Replacements in a minibinder against a universal stress protein

The target is a universal stress protein from Desulfovibrio.

Target sequence: MTFDDILVPVDGSEASLAAARHARALAEAFGGRVTLVHVVPNAAYLVGDAIIVPPLLLNELDENGKVVMEKARAVFQGFSGELAEETLHGDPGAAVSALAKERGCTLVIMGRRGLGGLAGLLLGSVSNYVLHNTACPTLIVKETGFAGV

Starting binder sequence: NEEEEEKNLINFDIAQAIRFFKEQKRKGSTKSPEELVDDWVAKYVDEEVGPKARELLVSMAEPVFA

This is the structural model for those sequences.
Amino acid sequence: MTFDDILVPVDGSEASLAAARHARALAEAFGGRVTLVHVVPNAAYLVGDAIIVPPLLLNELDENGKVVMEKARAVFQGFSGELAEETLHGDPGAAVSALAKERGCTLVIMGRRGLGGLAGLLLGSVSNYVLHNTACPTLIVKETGFAGV
Amino acid sequence: NEEEEEKNLINFDIAQAIRFFKEQKRKGSTKSPEELVDDWVAKYVDEEVGPKARELLVSMAEPVFA
Repeated sequence: MTFDDILVPVDGSEASLAAARHARALAEAFGGRVTLVHVVPNAAYLVGDAIIVPPLLLNELDENGKVVMEKARAVFQGFSGELAEETLHGDPGAAVSALAKERGCTLVIMGRRGLGGLAGLLLGSVSNYVLHNTACPTLIVKETGFAGV
Repeated sequence: NEEEEEKNLINFDIAQAIRFFKEQKRKGSTKSPEELVDDWVAKYVDEEVGPKARELLVSMAEPVFA
């Protein structure tokens, strides 16, 4: 595996921030680019056969996505390397896997579980999907208190 | 099984591992990247390291000696 283009899915969880710290350490050592990606989930409901997207809920999810990205960006305070940010909409696992393929990412680093993850499971639904459906090498970070950079 | 996959989770200090590999190169070590990874894991990792986590460590050591 190489470290030229590292993709880091983020959702505001400590696991995702730990993944970002590891990506920073690799990029600092080997000169790679880091891309932070946040996927805003679809806010669609079914009423009979109709699909409804509530505008206020979508706005709240978008504003939360900005806060998530701000927290992830803070991990890179003082970082002199290349940092990119991507905000996507849709299903998180599918969106991350598609972006990794489209951008030719060389590595995905992500947390074992997100905010809604069940503590009894080894992996959350997004990390499990990405690990099994992405051709790009994928590393899963256990939640730990590493100081990072 | 989940016990085997848990060993592949990253639960170690990547930055420290990189510093160790660079120091071994500076000291003129003739060990392979694989041997240096095994040395580092033996000294600094309290838990068992699975094959995917070991592959990461080897991939970090190789460019230091390229």

All structures and binding outcomes described here come from computation, not from experiment.

What happens when the starting binder, which serves as the first template, receives the replacement I14T in its second helix?

Prediction: It is predicted to improve binding. The binder's Ile14 lies against the target's His22 and Leu26. Threonine keeps both contacts and adds a hydrogen bond to His22, so a hydroxyl plausibly suits this partly polar spot. This candidate becomes the template.

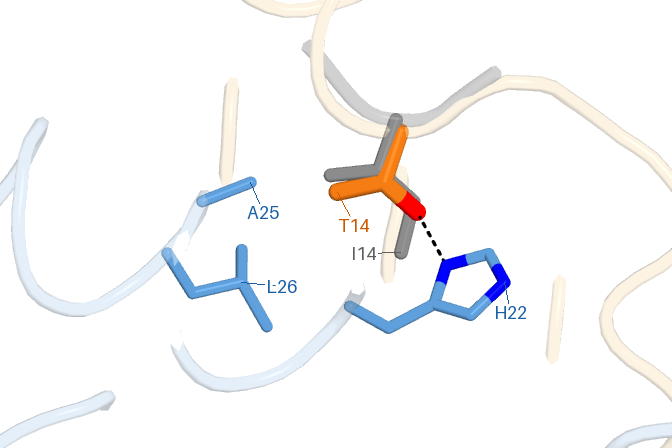
I14T near the target's His22, Ala25 and Leu26, with the old side chain gray, the new one orange and target residues blue. Throughout, dashed lines are the polar contacts of just the one model drawn; a bond that most other predictions lack is treated as absent in the text.

How does N1S, at the binder's N-terminus, compare with the template?

Prediction: Modelled binding is essentially unchanged. The binder's Asn1 only grazes the target's Asn128, while Ser1 makes a backbone hydrogen bond to it. A bond at a flexible chain end may be worth little. The template stays.

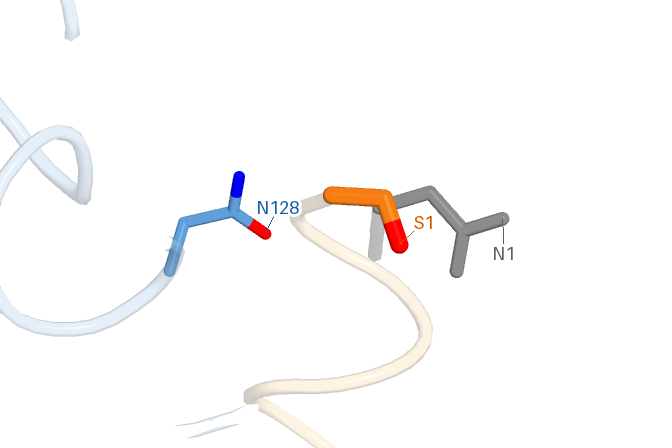
N1S beside the target's Asn128.

What does I10G do in the loop after the binder's first helix?

Prediction: It is predicted to impair binding severely, and no reliable complex emerges. The binder's Ile10 rests on the target's His22, Leu139 and Val141 and shares backbone hydrogen bonding with Ile140. Glycine removes the side chain and probably loosens the backbone that pairs with this target strand. The replacement is dropped.

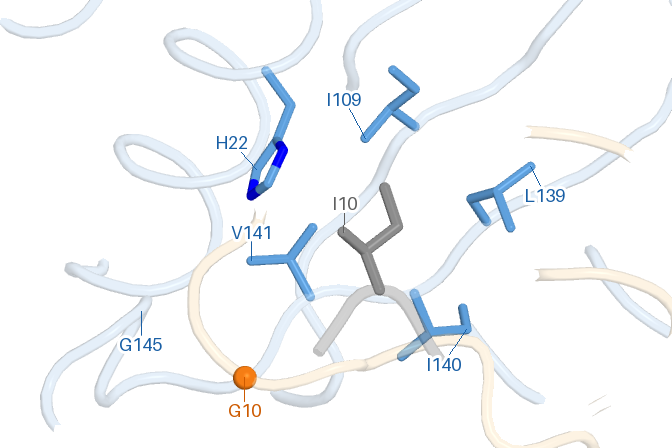
I10G laid onto the template's pose, near the target's His22, Leu139, Ile140 and Val141.

What follows from F12M in the same loop?

Prediction: By the model, this candidate is far less likely to bind and has no dependable position on the target. The binder's Phe12 merely brushes the target's His22 and Phe146, so its contacts do not explain the loss. The ring may support the binder's own fold, and it is kept.

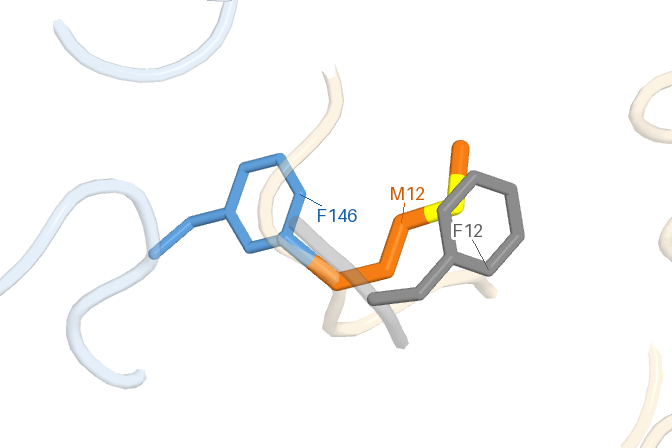
F12M beside the target's Phe146.

How does N8I fare at the end of the binder's first helix?

Prediction: The model finds it much less likely to bind and cannot place it with confidence. The binder's Asn8 touches the target's Leu131, hydrogen-bonds to the backbone of Thr138 and pairs backbones with Ile140. Branched, nonpolar isoleucine may fit poorly so close to the strand's polar backbone. Asn8 stays.

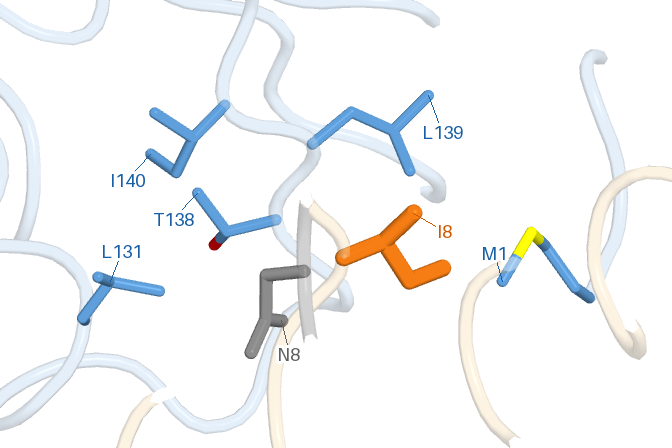
N8I near the target's Leu131, Thr138, Leu139 and Ile140.

What is the effect of L56Y in the binder's fourth helix?

Prediction: This replacement is predicted to improve binding. The binder's Leu56 meets the target's Met1, Phe3 and Leu26, and tyrosine reaches Leu139 as well, probably filling this hydrophobic patch more fully. Elsewhere, the binder's Glu6 gains a salt bridge to the target's Lys142, while Glu5 loses one to the target's Arg112 and Asn8 loses its bond to the target's Thr138. The template now carries I14T/L56Y.

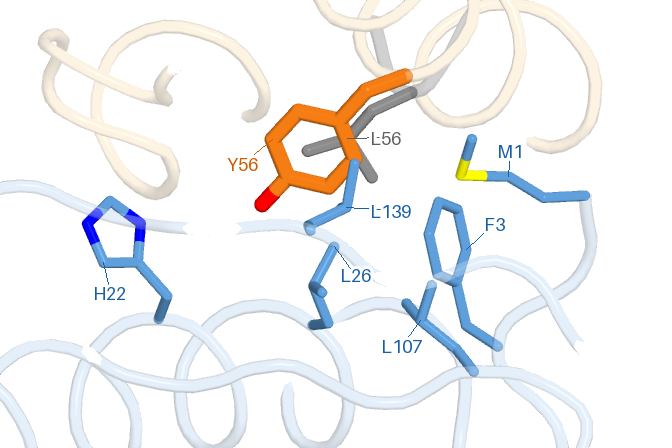
L56Y among the target's Met1, Phe3, Leu26 and Leu139.

What comes of L9E in the loop after the binder's first helix?

Prediction: A large drop in binding is predicted, with no credible bound arrangement. The binder's Leu9 nestles against the target's Arg112, Ile140 and Lys142. Those positive neighbors might seem to invite glutamate, but leucine probably uses the nonpolar stems of their side chains, together with Ile140. Leu9 remains.

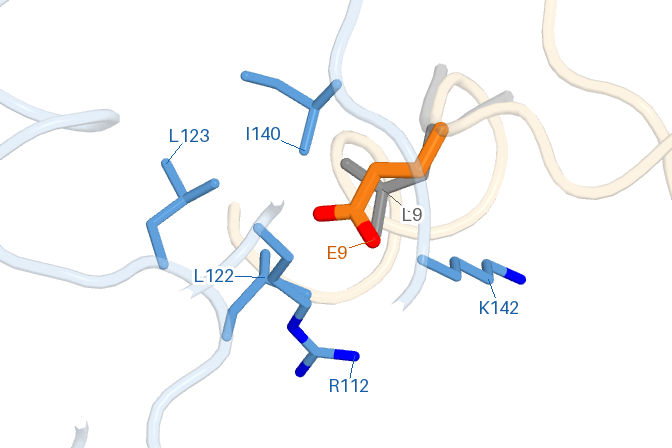
L9E near the target's Arg112, Ile140 and Lys142.

How does the binder respond to I10Y?

Prediction: It becomes far less likely to bind, by the model, which finds no convincing complex. The template's Ile10 fits against the target's Leu139 and Val141, with backbone bonds to Ile140 and Lys142. Tyrosine may be too bulky to allow that pairing. Taken with glycine, it suggests a site that needs a closely fitting side chain. The template is unchanged.

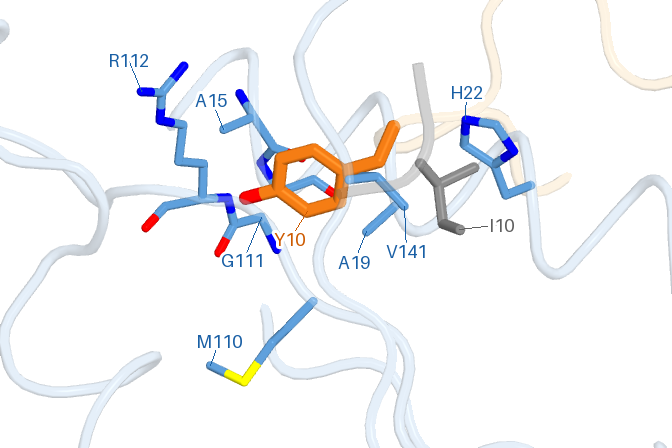
I10Y laid onto the template's pose, near the target's His22, Arg112 and Val141.

What does N1S do now that the template contains Tyr56?

Prediction: It again makes no appreciable difference to predicted binding. Here neither asparagine nor serine keeps a lasting contact with the target, and the replacement is not adopted.

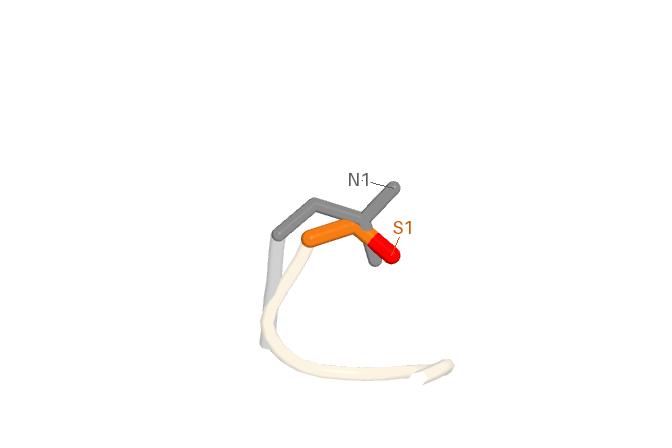
N1S, with no target residue close enough to be drawn.

What about E55T in the binder's fourth helix?

Prediction: It is predicted to impair binding greatly. The binder's Glu55 leans on the target's Met1, whereas the shorter threonine holds no stable contact. Threonine is also less suited to helices, which may add to the cost. Glu55 is retained.

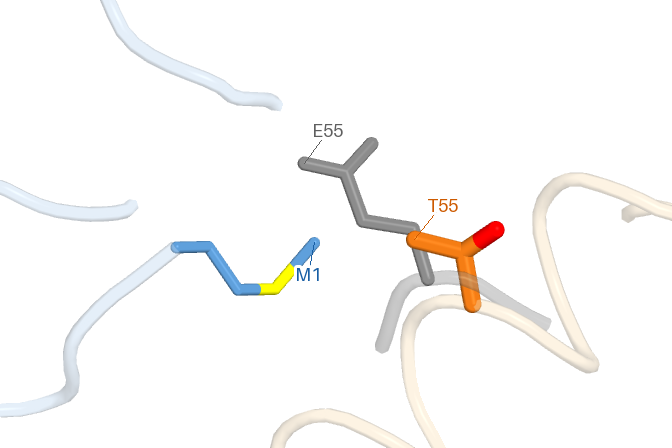
E55T beside the target's Met1.

How do E5Q/K52E/S59G/M60F perform together?

Prediction: The candidate is much less likely to bind, by the model, and its placement is uncertain. The binder's Glu5 only skims the target's Leu122, but the other positions are well engaged. Lys52 bonds to the backbone of the target's Thr138 and touches Leu139. Ser59 bonds to the backbone of the target's Met1 and touches Phe3, while Met60 covers the target's Phe3, Leu26 and Phe30. Charge reversal, glycine in a helix or a rigid ring could each be costly, but none can be singled out. All are discarded.

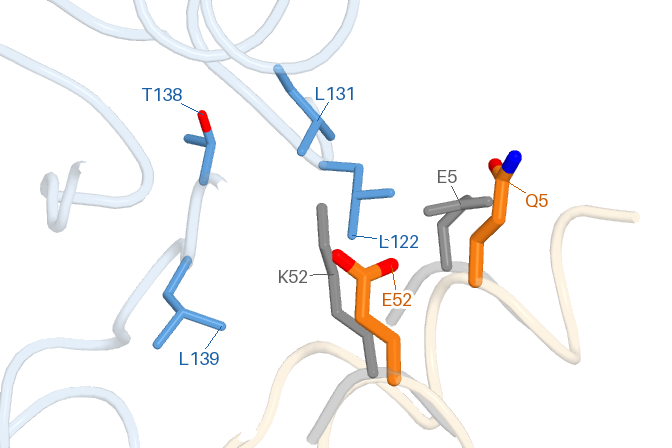
K52E and E5Q laid onto the template's pose, near the target's Leu122, Leu131, Thr138 and Leu139.

What does L9D do to the template?

Prediction: Modelled binding falls sharply, and no trustworthy complex forms. Like glutamate, aspartate puts a charge where the binder's Leu9 offers a nonpolar surface to the target's Arg112, Ile140 and Lys142. Shortening the acid does not help, and leucine stays.

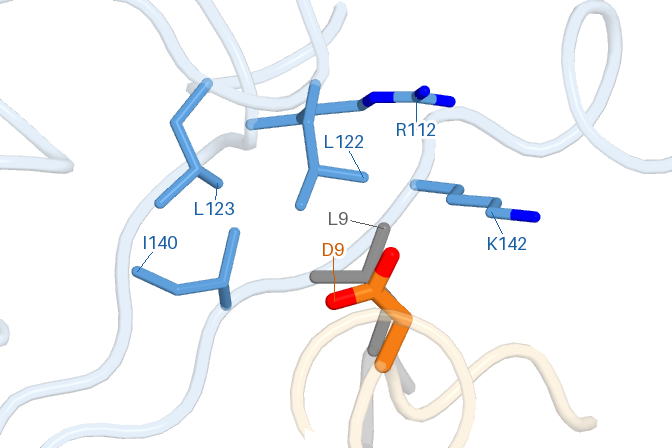
L9D laid onto the template's pose, near the target's Arg112, Ile140 and Lys142.

What is the outcome of Y56H in the binder's fourth helix?

Prediction: The model makes this candidate far less likely to bind. Histidine keeps the target's Phe3 and Leu139 and gains a hydrogen bond to His22, but gives up Met1 and Leu26. The binder's Glu55 and Ser59 lose contacts with the target's N-terminal end too. Hydrophobic coverage appears to matter more here than an added hydrogen bond, and Tyr56 is kept.

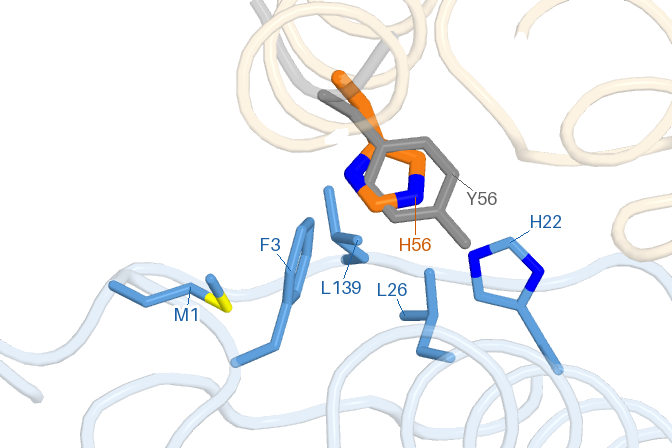
Y56H among the target's Met1, Phe3, His22, Leu26 and Leu139.

How does the combination E2M/I10V/E55L/M60A compare?

Prediction: It is predicted to impair binding heavily, leaving no well-defined complex. In the template, Glu2 touches the target's Leu122 and Glu55 the target's Met1. Valine and alanine trim the side chains that the binder presses against the target's Leu139 and Val141, and against Phe3, Leu26 and Phe30, respectively. Lost packing is a plausible cause, though the effects cannot be separated. The template stands.

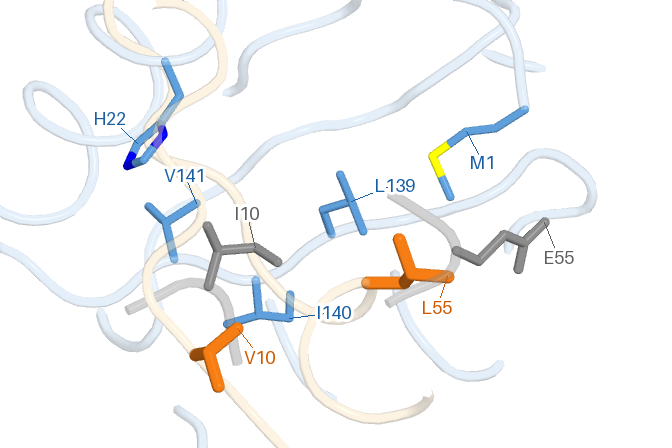
I10V and E55L laid onto the template's pose, near the target's Met1, Leu139, Ile140 and Val141.

What results from E6M/F12Y/A15S/E55Y?

Prediction: Binding is predicted to be far weaker, with no position the model trusts. Methionine cannot make the salt bridge from the binder's Glu6 to the target's Lys142, and tyrosine displaces the glutamate that meets the target's Met1. The binder's Phe12 and Ala15 have only glancing contact with the target's His22 and Ala25, respectively. The responsible replacement is unknown, and none is kept.

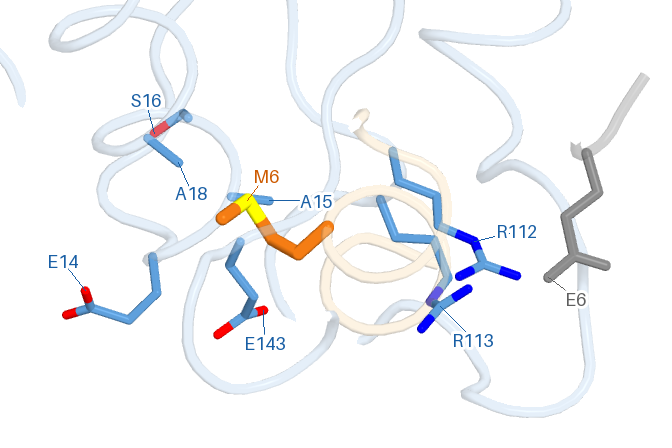
E6M laid onto the template's pose, near the target's Glu14, Arg112, Arg113 and Glu143.

How does L9Q fare?

Prediction: This candidate is much less likely to bind, by the model, and again lacks a reliable pose. Glutamine is uncharged, so charge alone does not explain the earlier results at binder position 9. Losing leucine's hydrophobic fit against the target's Arg112, Ile140 and Lys142 would account for them all. The template keeps Leu9.

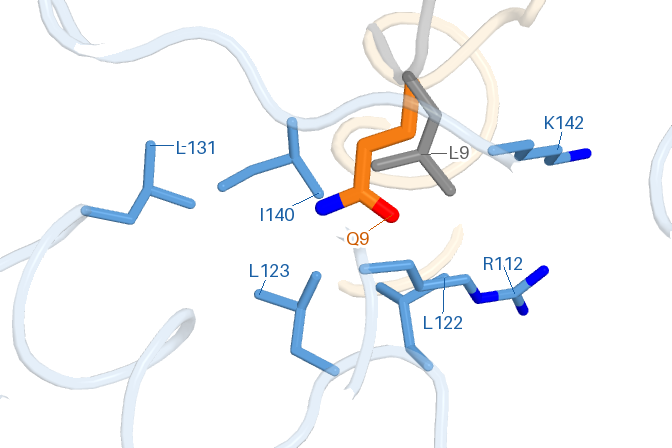
L9Q laid onto the template's pose, near the target's Arg112, Ile140 and Lys142.

What happens with N1S/N8S/Y44H/P63R?

Prediction: Together they are predicted to improve binding. The binder's Asn8 has only slight contact with the target's Ile140 in this template, whereas Ser8 pairs backbones with it and touches Leu139. Ser1 makes a backbone bond to the target's Asn128, Arg63 meets the target's Phe30 as proline does, and position 44 stays off the interface. The binder's Glu4 gains contact with the target's His132, and Glu5 with the target's Arg112 and Ser127, while Glu6 loses the target's Lys142. Small, polar Ser8 may help the first helix settle, but no replacement can be credited alone. This candidate becomes the template.

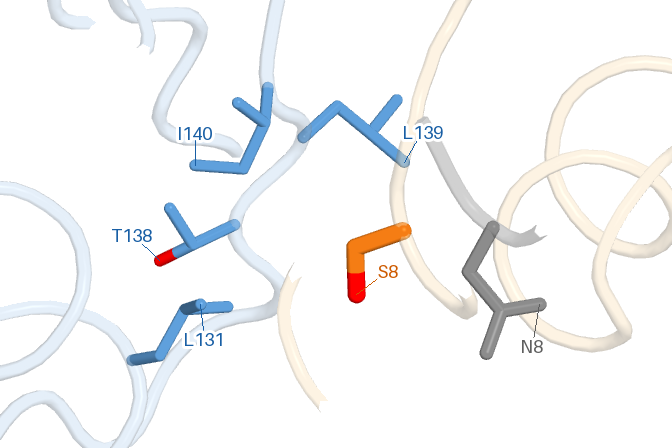
N8S near the target's Leu131, Thr138, Leu139 and Ile140.

The best design overall carries N1S/N8S/I14T/Y44H/L56Y/P63R. It has a confidently modelled interface and is predicted to bind far better than the starting binder.

Final binder sequence: SEEEEEKSLINFDTAQAIRFFKEQKRKGSTKSPEELVDDWVAKHVDEEVGPKAREYLVSMAERVFA

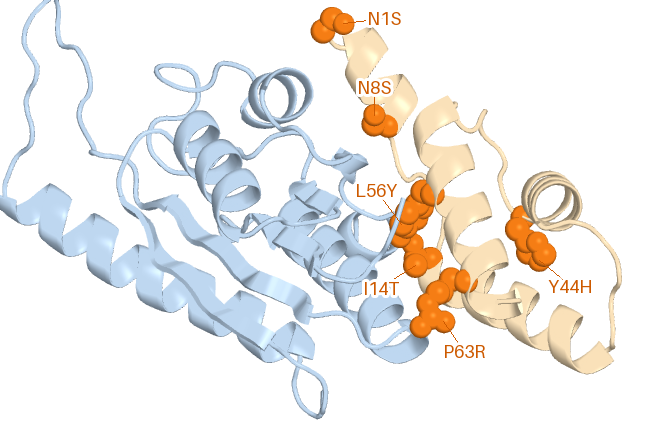
The whole final complex, with the target pale blue, the binder pale orange and side chains that differ from the start as orange spheres.

The predictions favor a binder that pairs backbones with the target's strand around Ile140, using a small polar residue at binder position 8, leucine at 9 and isoleucine at 10. They also favor broad coverage of the target's Met1, Phe3, Leu26, Phe30 and Leu139, supplied by the binder's Tyr56 with Ile18 and Met60, and edged by Glu55 and Ser59. Threonine at binder position 14 suits the target's His22, and glutamates in the binder's first helix complement the target's Arg112 and Arg113.

The predictions argue against isoleucine at binder position 8, polar or acidic residues at 9, glycine or tyrosine at 10, methionine at 12 and threonine at 55. They also discourage trading hydrophobic coverage for a hydrogen bond, as histidine does at 56.